# Interface mutations in a nanobody designed against a Pseudomonas DUF3969 protein

The target is a DUF3969 family protein from Pseudomonas, and the sequence shown may be one domain of it. The site is largely helical, with acidic, basic and hydrophobic side chains. The binder is a 126-residue nanobody. All structures and binding effects described here are predicted by computation, and none is measured experimentally.

Target sequence: MKDMSLVLEVFEAEEAARFLSALSIGLLISVQNGTMSLEEAERLLFSPRNSRILREKGISPELSRLVMDCCELEDVLSLVPSEFNNSLQMVLDRFISFLKSSKVRETDLNFLEIR

Starting nanobody: DVQLVESGGGLVQAGGSLRLSCAASGFTSGVLTAYWGRQAPGKGREWVSGIFTGLGRIAYASSVKGRFTISRDNAKNTLYLQMNNLKPEDTALYYCVKKVVEYDDDGEEAVKGAYWGQGTQVTVSS

Computed backbone of the complex, before any changes:
Amino acid sequence: MKDMSLVLEVFEAEEAARFLSALSIGLLISVQNGTMSLEEAERLLFSPRNSRILREKGISPELSRLVMDCCELEDVLSLVPSEFNNSLQMVLDRFISFLKSSKVRETDLNFLEIR
Amino acid sequence: DVQLVESGGGLVQAGGSLRLSCAASGFTSGVLTAYWGRQAPGKGREWVSGIFTGLGRIAYASSVKGRFTISRDNAKNTLYLQMNNLKPEDTALYYCVKKVVEYDDDGEEAVKGAYWGQGTQVTVSS
């Protein structure tokens, strides 16, 4: 049985960075509110592999660093859980600041497709 | 060859001080988290203090906060734990851990790994 796929097509690095920043904010808020596990957010975006891809594709060095910093959150959670909420908020604030400072650009026609 | 070697343990009277060192060799760059743990006789492992490099945070277990200080010297690849006002309940085998990210040659996978030292014994007499 074929599975459905969800594909986002973004053609400019700045547009990709804005989308990924917004997605990151949503994922972190979902983890913060307990509606998503940190493990799920890691599978979706916050992995060392994705950090490297962002760097190598030249989308944004800052975004690549932010994604990598999120990979430390699991260590905070397992080792010193009392610091987890503050650490998560710090990274969340960094994504918010990044999105606020990013350039708004007119978008192409097709950002999201279901296949 | 990756190695972590702890030193600086010993016997000390309550109220005394010790400075532990964890010398690292064979590491490439990419250390995310470095920390000290301890294991008292007949007990489980306890996290003591860590440096979360990417998050820019240093944290301590509540049992040692205000008495212990973690630091590092990147030029010497050495992690330190300054232990002041030692108590008999601080008696344990102290070990260091470094968590790293390693990428394969094709760049398709990234692996988080952890390296452990053998430990150095700290014994605090009353």

Numbering is sequential along each chain and follows no antibody scheme. In the starting model, the nanobody's CDR1 loop meets target Met68, Glu72, Asp75 and Leu79. CDR2 contacts target residues between Asp69 and Met90, while CDR3 reaches target Pro48, Arg49, Arg52, Cys71, Glu74 and Asp75. Every mutation is in the binder, and each round is made from, and compared with, the best design so far.

## Round 1. Positions 52 and 55

Mutating phenylalanine 52 to leucine and leucine 55 to glycine has a strongly negative predicted effect. Originally, binder Phe52 rests against target Asp75, Val76, Leu79 and Val80, and binder Leu55 against target Asp69, Glu72 and Leu73. The variant cannot be placed reliably on the target, plausibly because both mutations remove hydrophobic surface.

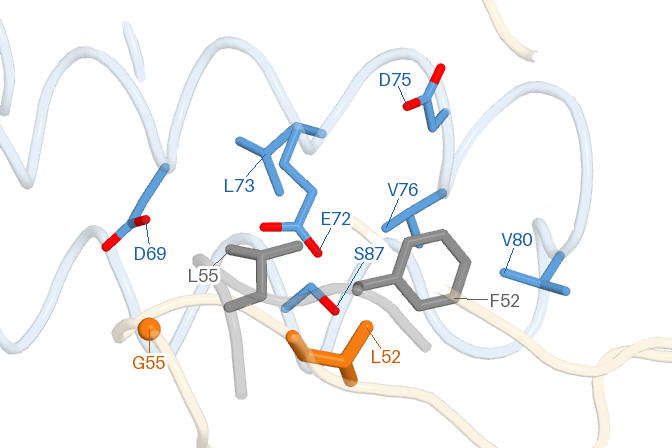
Phenylalanine 52 to leucine and leucine 55 to glycine, with old side chains gray, new ones orange, and target residues, including Glu72, Leu73 and Val76, blue. Throughout, dashed lines are the polar contacts of just the one model drawn; the text goes by what most predictions agree on, which may be fewer bonds.

## Round 2. Positions 52 and 103

For phenylalanine 52 to glutamate with tyrosine 103 to glutamate, the predicted effect is strongly negative. Binder Tyr103 ordinarily lies against target Pro48 and Arg52, but no dependable complex emerges with both rings replaced. A carboxylate at binder position 52 probably suits neither the hydrophobic patch nor nearby target Asp75.

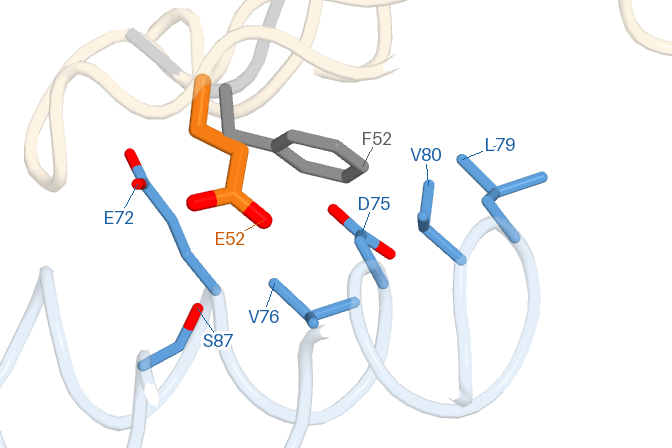
Phenylalanine 52 to glutamate, beside target Asp75, Val76, Leu79 and Val80.

## Round 3. Positions 35 and 52

This round changes tyrosine 35 to aspartate and phenylalanine 52 to methionine, with a large negative predicted effect. Both original rings touch target Leu79. The new binding geometry is uncertain, but a short acid and a flexible chain may cover that leucine poorly.

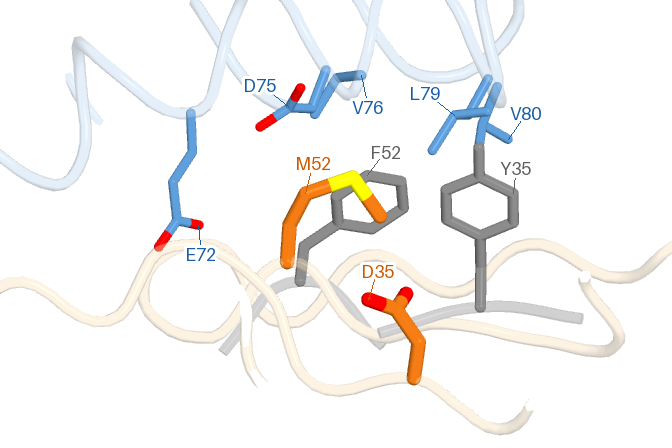
Tyrosine 35 to aspartate and phenylalanine 52 to methionine, near target Val76 and Leu79.

## Round 4. Position 57

The predicted effect of arginine 57 to glutamate is roughly neutral, and the mutation is not kept. Binder Glu57 preserves the hydrogen bond and packing with target Ser87, but loses the salt bridge to target Glu83 and the contact with target Met90. Binder Glu108 also loses its salt bridge to target Arg49. These charge pairs therefore appear to contribute little overall.

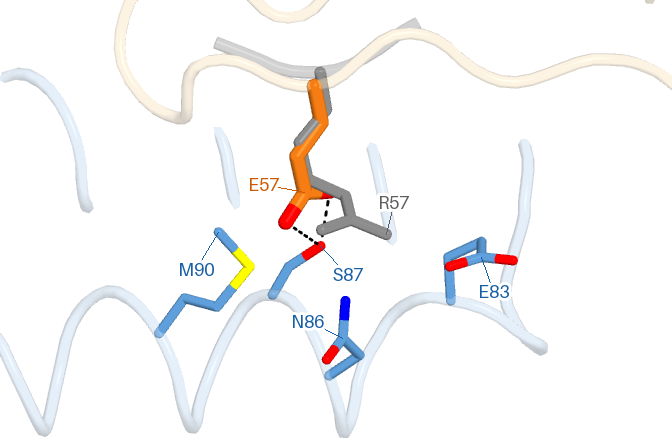
Arginine 57 to glutamate, with target Glu83, Ser87 and Met90.

## Round 5. Positions 33 and 107

Threonine 33 to arginine and glycine 107 to glutamate together give a strongly negative predicted effect. Beforehand, binder Thr33 hydrogen-bonds to target Asp75, and the backbone of binder Gly107 to target Arg52. Although both new charges complement those partners, the variant has no well-defined placement. The larger side chains may simply not fit.

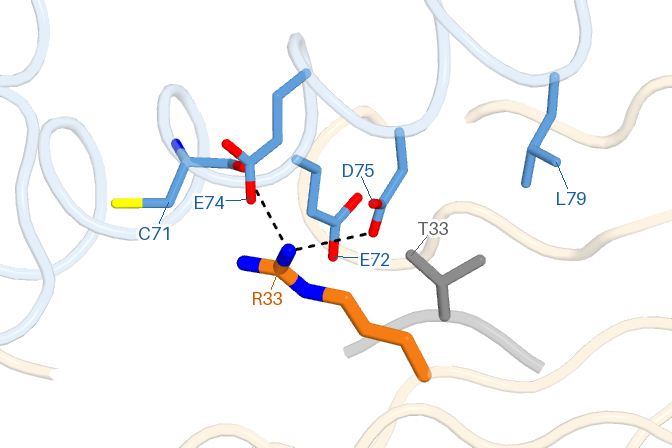
Threonine 33 to arginine, near target Glu72, Glu74 and Asp75.

## Round 6. Positions 33 and 35

With threonine 33 to isoleucine and tyrosine 35 to valine, the predicted effect is strongly negative. Binder Ile33 touches target Glu72 and Asp75 but has no hydroxyl for the hydrogen bond. Binder Val35 only grazes target Leu79, which also loses contact with binder Trp47, and CDR3 contacts rearrange. The missing hydrogen bond and the less covered leucine are both plausible causes.

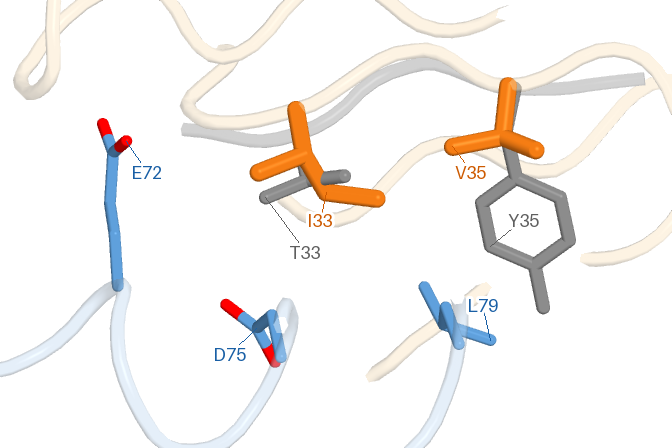
Threonine 33 to isoleucine and tyrosine 35 to valine, with target Glu72, Asp75 and Leu79.

## Round 7. Positions 99 and 103

Mutating lysine 99 to isoleucine and tyrosine 103 to valine has a positive predicted effect, and both mutations are carried forward. Binder Ile99 gives up the salt bridge to target Asp75 and only brushes it. Binder Val103 loses the packing and hydrogen bond with target Pro48 and scarcely reaches target Arg52. Elsewhere, binder Leu55 gains contact with target Met90, while binder Glu108 loses its bonds to target Arg49. These changes, mostly losses, do not explain the improvement.

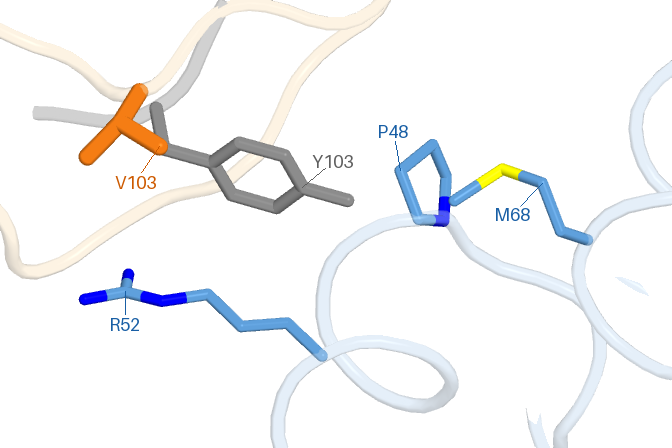
Tyrosine 103 to valine, beside target Pro48, Arg52 and Met68.

## Round 8. Positions 35 and 52

Tyrosine 35 to glycine is paired with phenylalanine 52 to leucine, and the predicted effect is large and negative. As in round 3, both rings that meet target Leu79 are removed, and the complex becomes uncertain. Leucine keeps position 52 hydrophobic, which is apparently insufficient in this combination.

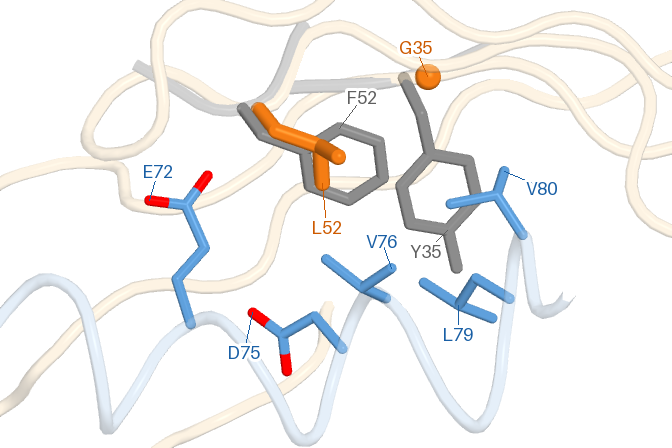
Tyrosine 35 to glycine and phenylalanine 52 to leucine, near target Val76, Leu79 and Val80.

## Round 9. Positions 52 and 111

The predicted effect of phenylalanine 52 to tyrosine with valine 111 to proline is strongly negative. Binder Val111 has only a marginal contact with target Pro48, and the variant yields no trustworthy arrangement. The added hydroxyl may be poorly accommodated on the hydrophobic patch, or proline may distort CDR3.

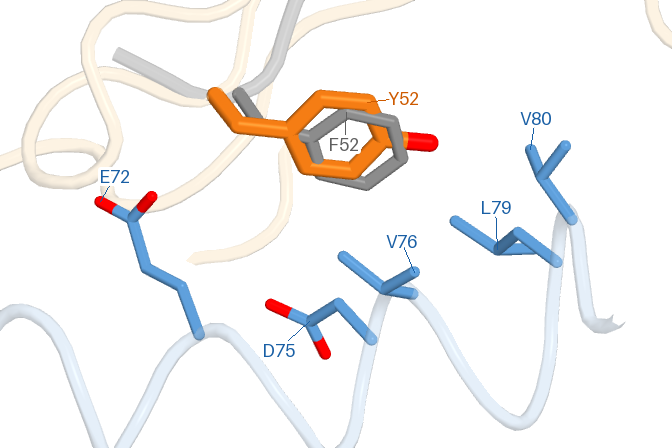
Phenylalanine 52 to tyrosine, with target Asp75, Val76, Leu79 and Val80.

## Round 10. Positions 55 and 108

Changing leucine 55 to lysine and glutamate 108 to aspartate produces a strongly negative predicted effect. In the best design so far, binder Leu55 sits against target Asp69, Glu72, Leu73 and Met90, whereas binder Glu108 hardly meets the target. The new contacts cannot be assigned reliably, but partly burying a lysine charge could be costly even with acids nearby.

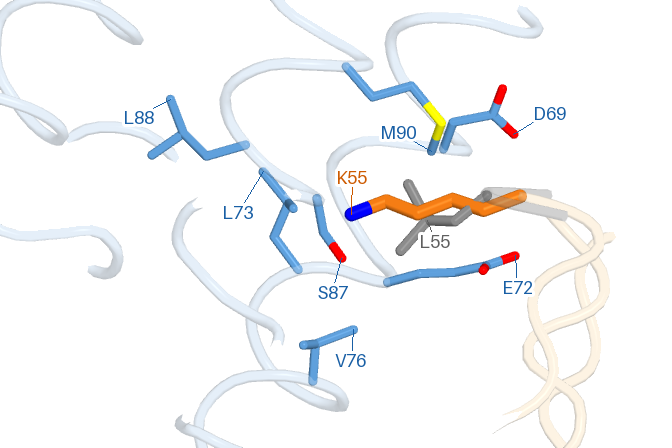
Leucine 55 to lysine, superimposed on the earlier design's pose, near target Glu72, Leu73 and Met90.

## Round 11. Positions 52 and 55

For phenylalanine 52 to tryptophan and leucine 55 to valine, the predicted effect is strongly negative. Binder Trp52 retains the phenylalanine's partners and adds target Glu72. Binder Val55 keeps its backbone hydrogen bond to that glutamate but loses its packing. The backbone bond from binder Thr53 to target Glu72 disappears, while one forms between binder Gly54 and target Arg94. The larger ring may displace CDR2, and valine may be too short to replace leucine.

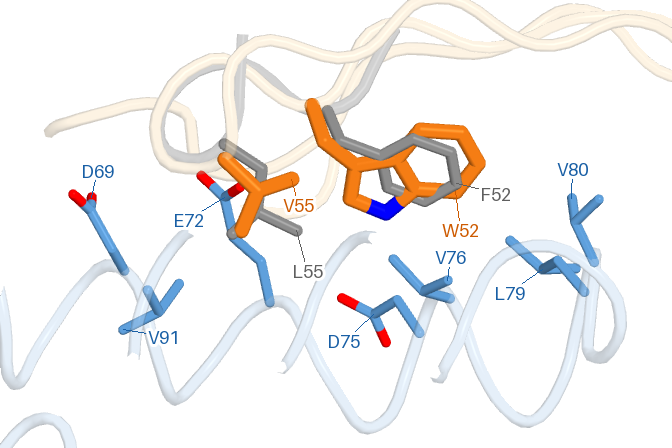
Phenylalanine 52 to tryptophan and leucine 55 to valine, beside target Glu72, Val76 and Leu79.

## Round 12. Position 52

On its own, phenylalanine 52 to alanine has a large negative predicted effect. The nanobody no longer adopts a credible bound position. This single mutation isolates the importance of binder Phe52, presumably because a methyl group cannot span target Asp75, Val76, Leu79 and Val80.

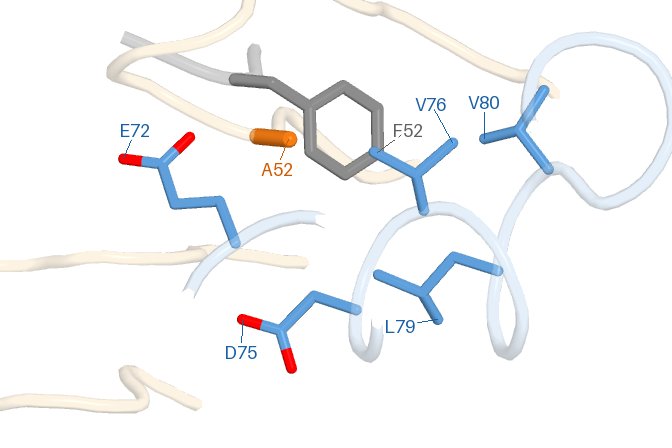
Phenylalanine 52 to alanine, near target Asp75, Val76, Leu79 and Val80.

## Round 13. Positions 53 and 107

Threonine 53 to arginine accompanies glycine 107 to aspartate, and the predicted effect is negative. Binder Arg53 maintains the backbone hydrogen bond to target Glu72, but binder Asp107 loses the one to target Arg52. Binder Leu55 also parts from target Met90. Glycine may permit a loop shape that the acidic replacements, here and in round 5, disfavor.

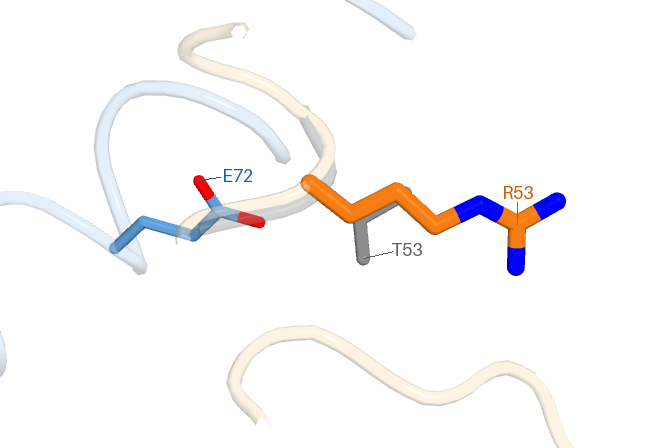
Threonine 53 to arginine, with target Glu72.

## Round 14. Positions 55 and 59

Together, leucine 55 to asparagine and alanine 59 to tryptophan have a strongly negative predicted effect. The mode of binding is left unresolved. Asparagine puts a polar group where binder Leu55 meets target Leu73, and tryptophan may crowd the spot where binder Ala59 touches target Val80. Either could be responsible.

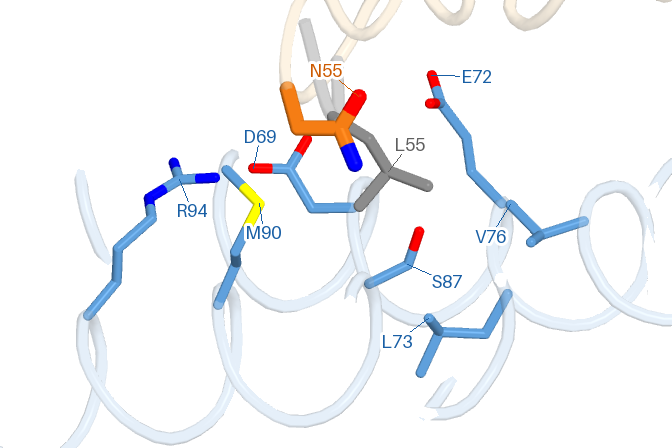
Leucine 55 to asparagine, beside target Asp69, Glu72, Leu73 and Met90.

## Round 15. Positions 57 and 99

This round combines arginine 57 to glycine with isoleucine 99 to serine, for a strongly negative predicted effect. Before mutation, binder Arg57 engages target Glu83 and Ser87, and binder Ile99 lightly touches target Asp75. No reliable complex is obtained afterward. Since glutamate is tolerated at position 57, lost bulk or added flexibility seems a likelier cause than lost charge, though the serine may also contribute.

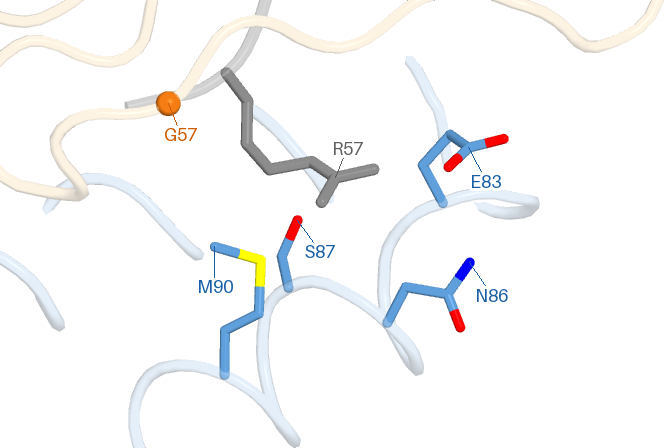
Arginine 57 to glycine, near target Glu83, Ser87 and Met90.

## Round 16. Positions 34 and 53

With alanine 34 to serine and threonine 53 to proline, the predicted effect is positive, and the variant becomes the best design so far. Binder position 34 has no persistent target contact before or after. Binder Pro53 loses the backbone hydrogen bond to target Glu72, while binder Gly54 gains one to target Arg94. Binder Leu32 and Leu55 lose contact with target Glu72 and Asp69, respectively. Proline may stabilize a useful CDR2 shape, but its contribution cannot be separated from the serine's.

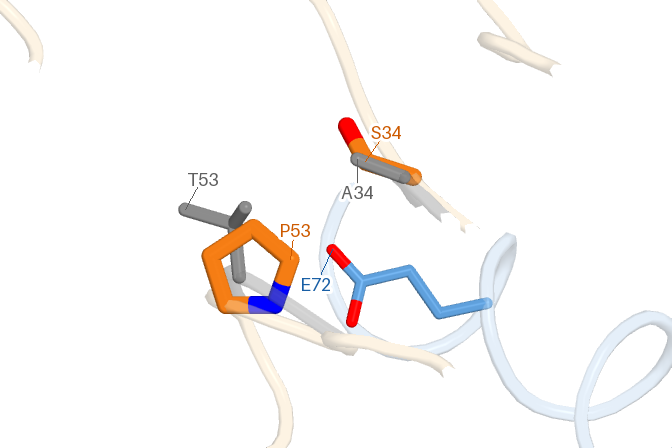
Alanine 34 to serine and threonine 53 to proline, with target Glu72.

## Round 17. Position 57

The predicted effect of arginine 57 to leucine is positive, and the mutation is retained. Binder Leu57 exchanges the salt bridge to target Glu83 and the contacts with target Ser87 for packing against target Val76 and Glu83. It probably extends the hydrophobic contact around binder Phe52, which can be worth more than a charge pair competing with water.

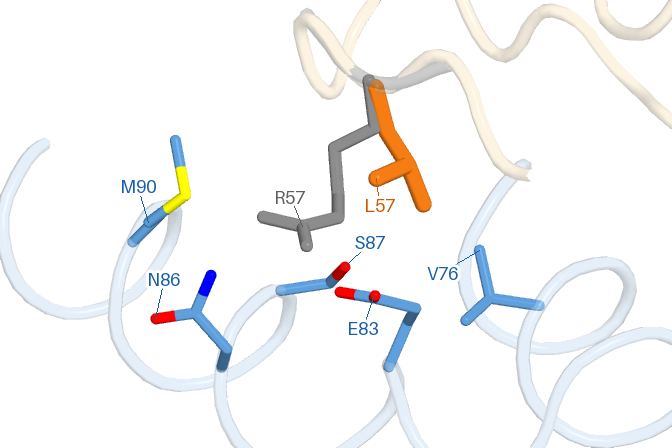
Arginine 57 to leucine, beside target Val76, Glu83 and Ser87.

## Round 18. Positions 99 and 105

Mutating isoleucine 99 to tyrosine and aspartate 105 to glutamate has an essentially neutral predicted effect, so neither is kept. Binder Ile99 by now rests against target Asp75, and tyrosine does likewise, while binder position 105 still makes no lasting contact. New packing of binder Pro53 with target Glu72, and of binder Val103 with target Arg52, brings no evident benefit.

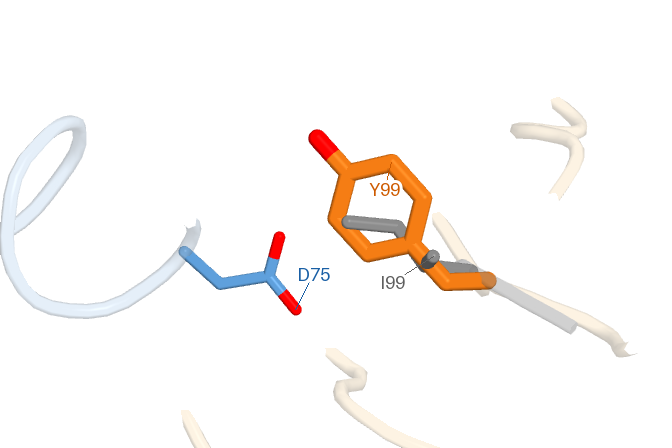
Isoleucine 99 to tyrosine, with target Asp75.

## The resulting design

The best design overall comes from round 17 and is predicted to be far better than the start, with a confidently modelled interface. It carries alanine 34 to serine, threonine 53 to proline, arginine 57 to leucine, lysine 99 to isoleucine and tyrosine 103 to valine.

Final nanobody: DVQLVESGGGLVQAGGSLRLSCAASGFTSGVLTSYWGRQAPGKGREWVSGIFPGLGLIAYASSVKGRFTISRDNAKNTLYLQMNNLKPEDTALYYCVKIVVEVDDDGEEAVKGAYWGQGTQVTVSS

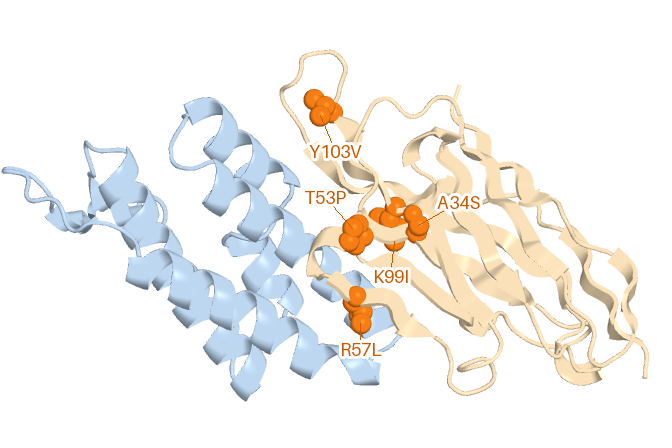
The whole final complex, with the target pale blue, the binder pale orange, and side chains that differ from the start as orange spheres.

## What this target wants from a binder

The predictions favor close hydrophobic coverage of target Val76, Leu79 and Val80. Binder Phe52 is central, supported by Tyr35, Trp47 and the small Ala59, and leucine is preferred to arginine at position 57. Binder Leu55 extends this surface to target Leu73. Every variant replacing binder Tyr35 or Leu55 fares much worse, although neither is changed alone.

Around this patch, the favored design keeps a hydrogen bond from binder Thr33 to target Asp75, backbone bonds from CDR2 to target Glu72 and Arg94, and backbone bonds from binder Gly107 and Glu108 to target Arg52. Binder Lys112, never mutated, pairs with target Glu74 and Asp75. Binder position 99 accepts isoleucine or tyrosine and needs no charge, while Ser34 with Pro53, and Ile99 with Val103, are supported only as pairs.

The predictions argue against replacing binder Phe52, even with another aromatic residue. On the less direct evidence of paired mutations, they also disfavor short or polar side chains at binder position 55, small ones at 35, glycine at 57, and added bulk at 33, 59 or 107.